A loop methionine, with a tryptophan close by, marks the binding site on the target, a bacterial MbtH-like domain-containing protein. The binder is a helical minibinder of 84 residues that meets it mainly through helices 2 and 4. All structures and binding effects here are inferred by computation, not observed.

Target sequence: MPDPTLGAQDRCVVVVNGEGQYALWPEFAPPPAGWTPVHGPADRASCVAHVDAHWTDMRPLSLVDALD

Starting binder: SIRELWESKRSRRIWAELIGRAILRFQALAEKGEVSEDSLRRVADEIIDEAVRLLPDEPEDDVREVFSELMDYVIKLFLANLNS

Co-folded model of the target and the binder:
Amino acid sequence: MPDPTLGAQDRCVVVVNGEGQYALWPEFAPPPAGWTPVHGPADRASCVAHVDAHWTDMRPLSLVDALD
Amino acid sequence: SIRELWESKRSRRIWAELIGRAILRFQALAEKGEVSEDSLRRVADEIIDEAVRLLPDEPEDDVREVFSELMDYVIKLFLANLNS
């Protein structure tokens, strides 16, 4: 069974959903419905760096409004 | 603290790497006609168990609370697009 996150050479795409949550998605599969590709295909380290640079608070956008 | 987990770079990396596996497993369940609240939650629980193992310095209950909240939206999104 292939593991889409095995090894640094496995290529992935960074995808984002409507609540601003980020995910690494395998290059070999189309992005899942509801998630938009924003980076890649690139190696895992590049995709992690993109997430680090762009996602600063994991809270869903709707939850952030409710907390204040 | 739970606020620090929400804002943690390590938590974001772990989530971003794990949730793709959850979605792939949700898709596999859909291909077999096995999607239900219970089956999706079982996948979610396995993914969250891995997050707890990857964050051993955090209280388990805090990790589960944060990642369950994130997972709830992902499940909702999957179901919304499955039925559309």
């Amino acid at each position: 069974m292939p593991d889409p996150t095995l090894g640094a050479q496995d290529r992935c795409v960074v995808v984002v959903n409507g609540e601003g949550q980020y995910a690494l998605w395998p290059e070999f599969a189309p992005p899942p419905a509801g998630w938009t590709p924003v980076h890649g295909p690139a190696d895992r380290a590049s995709c992690v760096a993109h997430v680090d640079a762009h996602w600063t608070d994991m809270r869903p956008l709707s939850l952030v409004d409710a907390l204040d | 603290s739970i606020r620090e987990l929400w804002e943690s770079k390590r938590s974001r990396r772990i989530w971003a790497e794990l949730i793709g596996r959850a979605i792939l497993r949700f898709q596999a369940l859909a291909e077999k006609g096995e999607v239900s609240e219970d089956s999706l939650r079982r996948v979610a629980d396995e993914i969250i168990d891995e997050a707890v193992r990857l964050l051993p310095d955090e209280p388990e209950d805090d990790v589960r609370e944060v990642f369950s909240e994130l997972m709830d939206y992902v499940i909702k999104l999957f179901l919304a697009n499955l039925n559309s």

The first mutant modeled is L70→N, in helix 4, and it appears to enhance binding. Leucine rests against target Q21 and M58, with a backbone hydrogen bond to Q21. Asparagine keeps that bond and adds hydrogen bonds to Q21 and the M58 backbone, suggesting that a small amide satisfies polar groups leucine cannot. This becomes the running best.

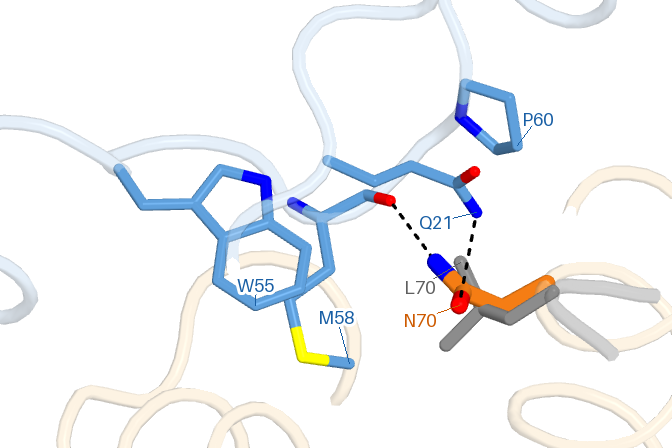
L70→N beside target Q21, W55, M58 and P60, with the old side chain gray, the new one orange and target residues blue. Here and below, any dashes link polar atoms that lie close in one sampled model; the text goes by what most predictions agree on, which may be fewer bonds.

With V35→L/L40→A/K76→R introduced, predicted affinity falls. These positions, in a binder loop, helix 3 and helix 4, make no lasting contact with the target before or after. The contacts do not explain the loss, and the mutant is set aside.

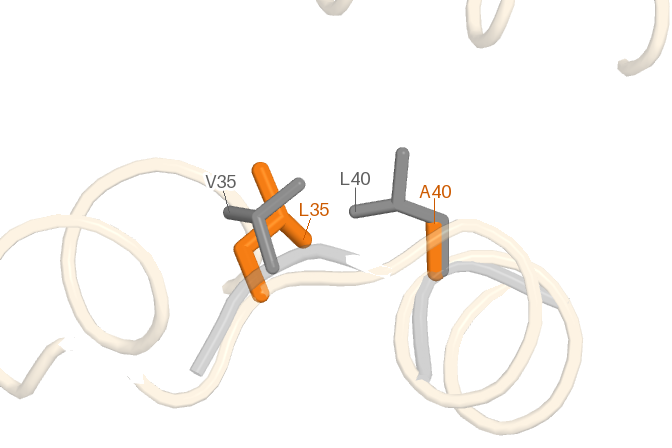
V35→L and L40→A, with no target residue near enough to draw.

The binder is altered by F67→V/L77→H, both in helix 4, and its modeled grip loosens. Valine gives up the phenylalanine's contact with target M58. Histidine keeps the leucine's neighbors, target N17, G34 and W35, and bonds to the G34 backbone, but binder V74 leaves W35. Lost nonpolar packing may outweigh the new bond.

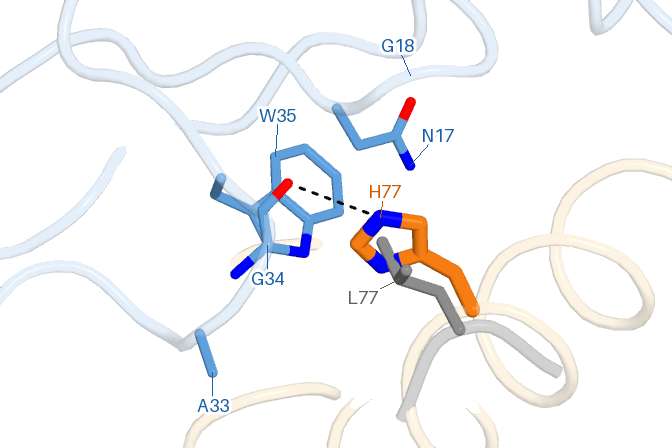
L77→H among target N17, G34 and W35.

Computed binding after Q27→R/N70→E deteriorates. In helix 2, arginine stays on target W25 and adds a hydrogen bond to the P30 backbone. Glutamate still bonds to target Q21 but no longer to the M58 backbone, and binder Y73 parts from target P60, S62 and L63. A carboxylate lacks asparagine's hydrogen-bond donor, a plausible cause that this pairing does not isolate.

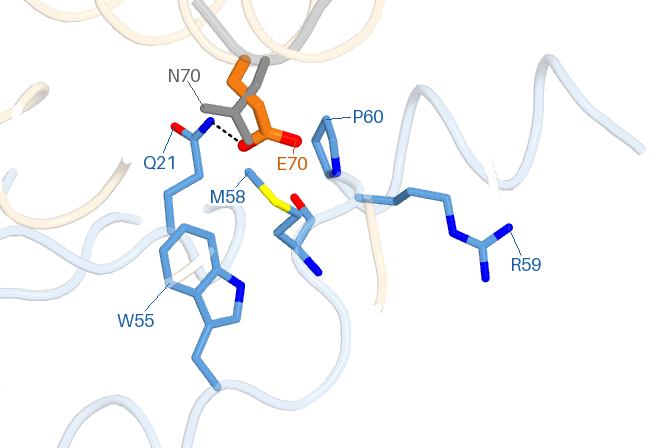
N70→E with target Q21, M58, R59 and P60.

Tagged S11→A/W15→M/E69→V, the next mutant is predicted to bind more readily. In helix 2, alanine only grazes target M58, where serine packed, while methionine takes over the tryptophan's contacts with target W55 and M58. In helix 4, a glutamate that hardly reached target L63 becomes a valine lying against P60. That nonpolar contact or the flexible methionine may help, and all three substitutions pass into the running best.

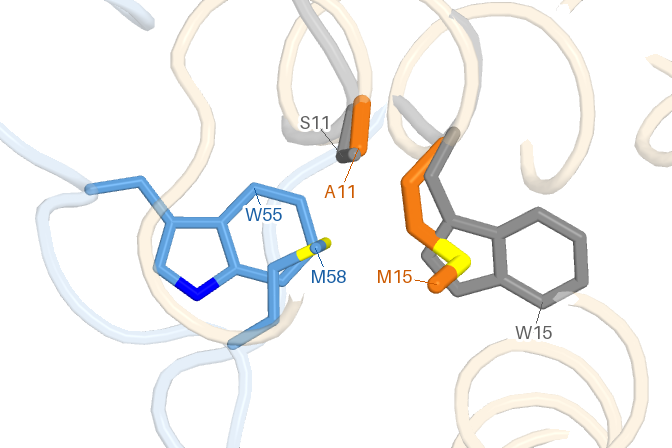
W15→M and S11→A beside target W55 and M58.

Modeled next is Y73→F/L77→F, in helix 4, and it appears to impair binding. Binder F73 retains the tyrosine's contacts with target E19, P60 and S62. Binder F77 stays on target N17 but trades G34 and W35 for G18 and E19, and binder E7 loses its salt bridge to target R59. The shifted packing may be costly, though the missing hydroxyl could matter too.

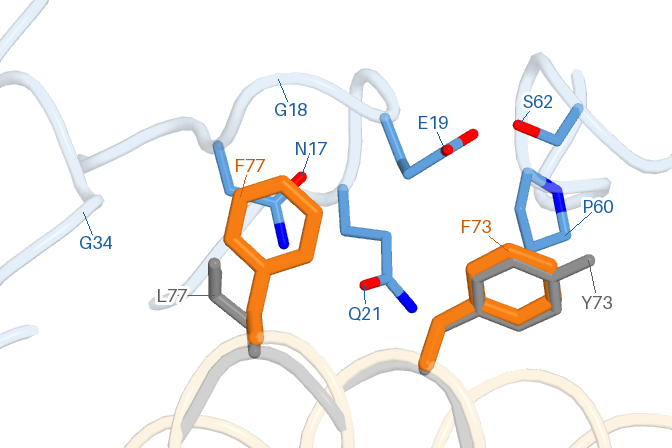
Y73→F/L77→F with target N17, G18, E19, P60 and S62.

With R13→K/N81→I in place, expected affinity rises. In helix 2, lysine lies against target V48 and D52 as arginine did, without the salt bridge, and binder R12 now packs against D52 too. In helix 4, isoleucine replaces asparagine on target A33, plausibly a better partner for a methyl group. The two effects are not separated, and both substitutions join the running best.

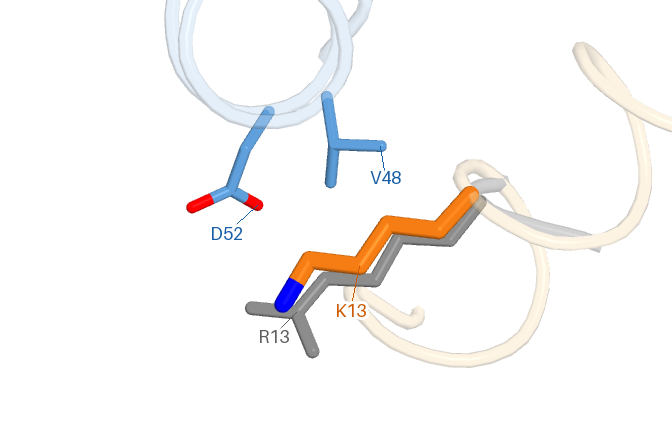
R13→K next to target V48 and D52.

Altering the binder by G20→S/I81→M keeps its predicted grip about as it was. Glycine in helix 2 only skims the target strand, whereas serine bonds to that strand's L24 backbone and touches W25. Methionine reaches target G34 as well as A33. Losses elsewhere, including binder V74 against target W35, may offset these gains, and neither substitution is kept.

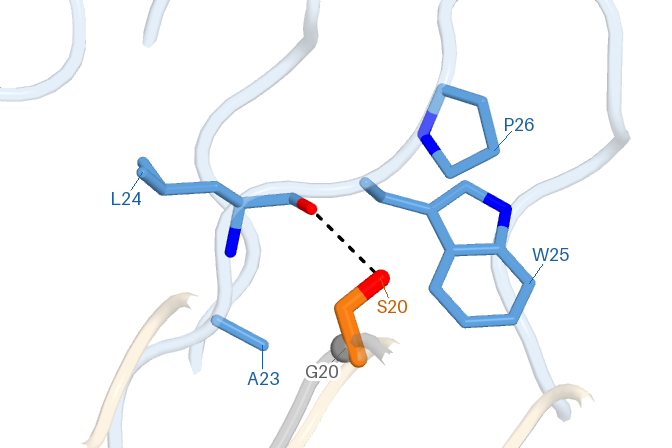
G20→S along target A23, L24, W25 and P26.

Modeled binding after L24→A, in binder helix 2, remains comparable. Leucine covers target W25 and P26, while alanine reaches only W25, so the proline contact seems to contribute little. The running best retains leucine.

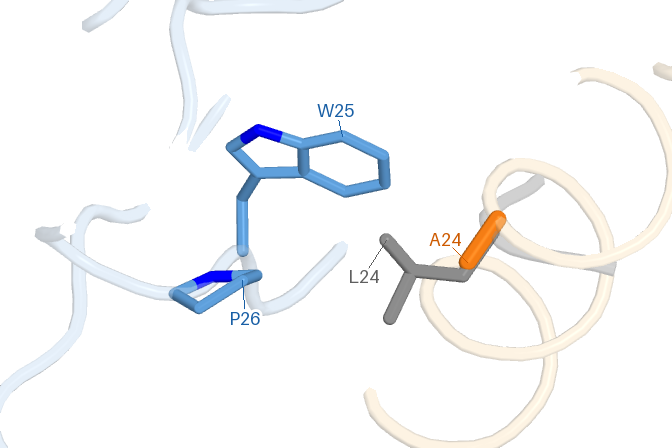
L24→A facing target W25 and P26.

The mutant tagged A16→L/Y73→I is predicted to bind far less readily. Binder A16, in helix 2, nestles against target A23 and V51 and shares a backbone hydrogen bond with target L24. Leucine keeps these and also presses on target Y22, L24 and V48, while binder R12 and K13 lose contacts with target D52, which suggests crowding. Isoleucine at 73 exchanges target S62 for Q21 and may share responsibility.

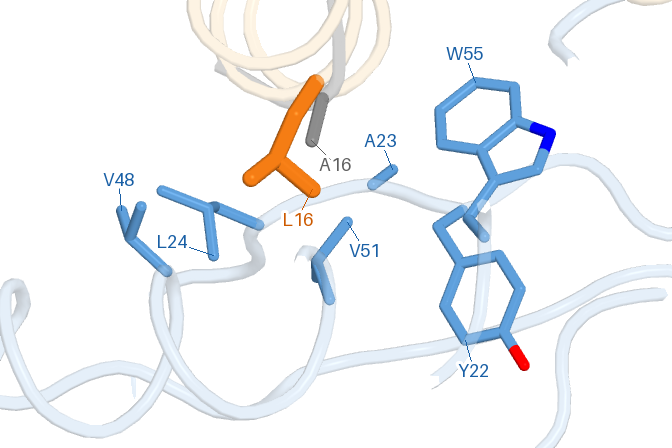
A16→L amid target Y22, A23, L24, V48 and V51.

Here the model carries Y73→T/L77→Y, which appears to weaken binding. Threonine touches target E19 and Q21 but gives up P60 and S62. Tyrosine at 77 bonds to the backbones of target G18 and G34, yet both this position and binder V74 lose target W35. The added hydrogen bonds seem a poor exchange for that packing.

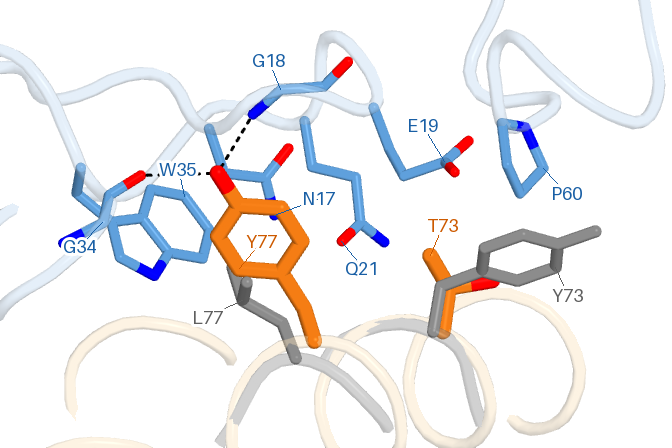
Y73→T/L77→Y with target G18, E19, Q21, G34, W35 and P60.

With E17→I/I23→V/L77→F introduced, computed affinity drops. In helix 2, position 17 loses its salt bridge to target R44, and the shorter valine at 23 holds target W25 and P32 but not W35. Phenylalanine this time keeps the leucine's contacts, although binder V74 comes off W35. Thinner coverage of that tryptophan is a possible cause.

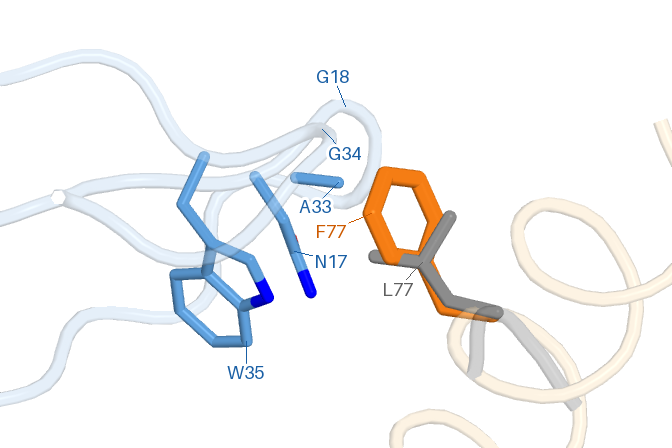
L77→F near target N17, G34 and W35.

The binder is altered by E7→K/M15→L, and its expected grip is essentially unchanged. In helix 1, glutamate sits near the like charge of target D57. Lysine touches D57 but approaches target R59, perhaps swapping one repulsion for another. Leucine preserves the methionine's contacts with target W55 and M58. The running best stands.

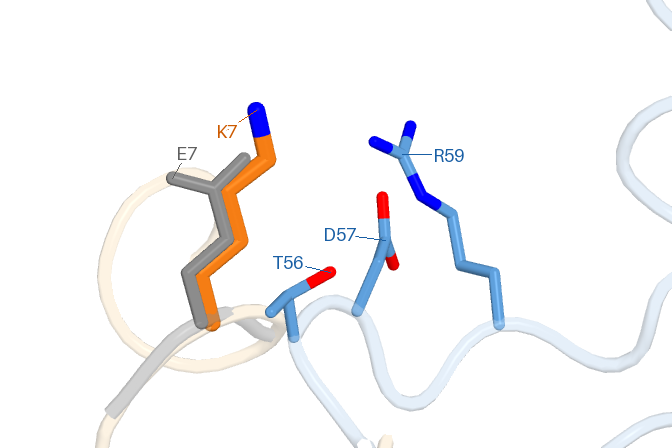
E7→K beside target T56, D57 and R59.

Predicted binding after E17→A/E50→K stays comparable. Alanine removes the salt bridge to target R44, and lysine in helix 3 just brushes target T5, where glutamate had no stable contact. The bridge looks dispensable, unless the lysine compensates. Neither substitution is carried forward.

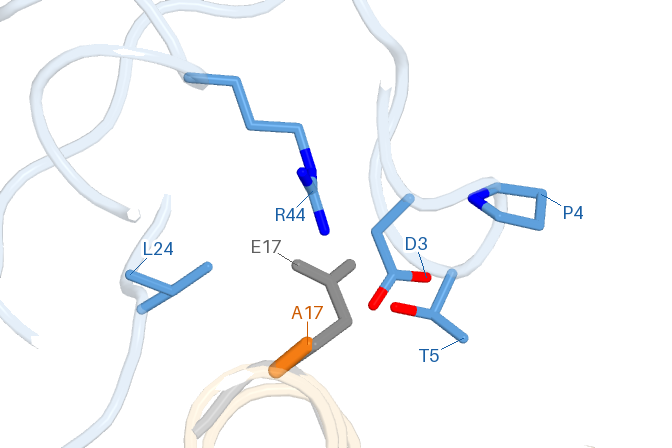
E17→A with target T5, L24 and R44.

M15→I is modeled alone, and it appears to impair binding. Isoleucine keeps target W55 but loses M58, whereas tryptophan, methionine and leucine each touch both. Branching next to the backbone probably limits its reach across the pair.

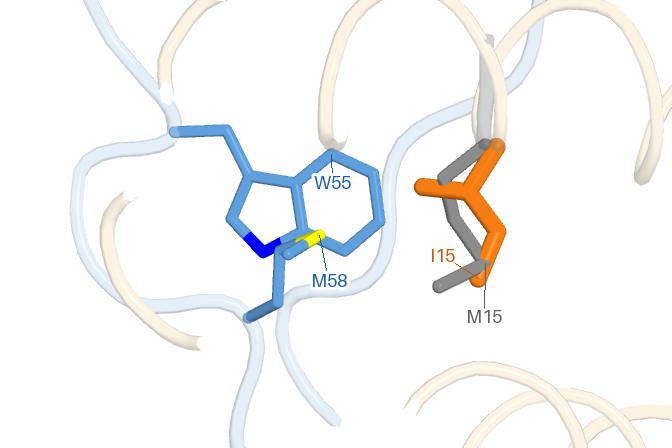
M15→I beside target W55 and M58.

With E7→K/K13→R/I47→L introduced, predicted affinity holds steady. Binder K7 again lies by target D57 and R59, and position 47 in helix 3 stays clear of the interface. Arginine restores the salt bridge to target D52, while packing on D52 from binder positions 12 and 13 is lost. The bridge brings no evident net gain, and the running best is unchanged.

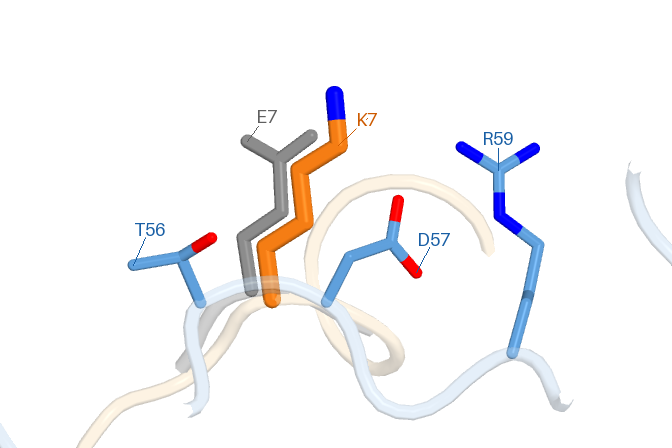
E7→K in this mutant, with target T56, D57 and R59.

Altered by E7→H/I23→K/L24→H, the binder has a far looser modeled grip. It can no longer be placed reliably on the target, so its new contacts are unknown. Binder I23 had rested among target W25, P32 and W35, and a charge in that nonpolar patch is a likely culprit, especially as positions 7 and 24 tolerate other substitutions. The histidines cannot be ruled out.

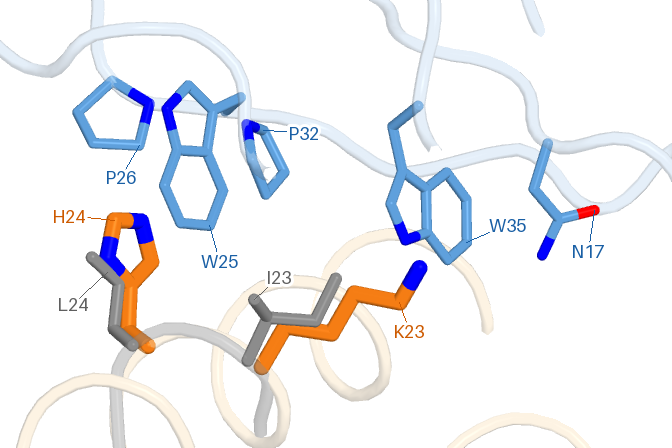
I23→K and L24→H laid onto the earlier design's pose, with target W25, P26, P32 and W35.

The overall best design carries S11→A/R13→K/W15→M/E69→V/L70→N/N81→I. It is predicted to bind far better than the start, and its interface is modeled with confidence.

Final binder: SIRELWESKRARKIMAELIGRAILRFQALAEKGEVSEDSLRRVADEIIDEAVRLLPDEPEDDVREVFSVNMDYVIKLFLAILNS

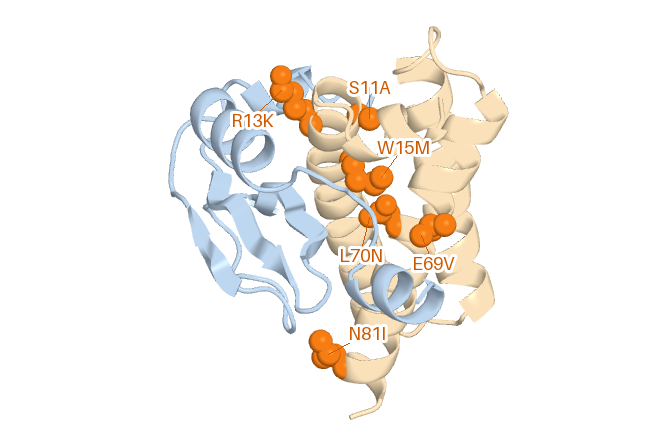
The whole final complex, with the target pale blue, the binder pale orange and side chains that differ from the start as orange spheres.

The predictions favor a binder that engages target M58 through both backbone and side chain. Binder W6 and N70 hydrogen-bond to its backbone, with asparagine the only gain shown in isolation, while methionine or leucine at 15 spans target W55 and M58. Binder R12 holds target D52 and W55, beside a small alanine at 16. Around target W25 and W35, the preferred binder surface is aliphatic, made of I19, I23, V74 and L77. Binder Y73 and V69 on target P60, and binder I81 on target A33, complete the interface, though their support comes from combined substitutions.

The models disfavor isoleucine at 15 and, with less certain attribution, bulk at 16, charge at 23 or 70, rings at 77 and replacement of Y73. Salt bridges from binder positions 13 and 17 appear optional, and new hydrogen bonds seem worthwhile only where the surrounding nonpolar packing survives.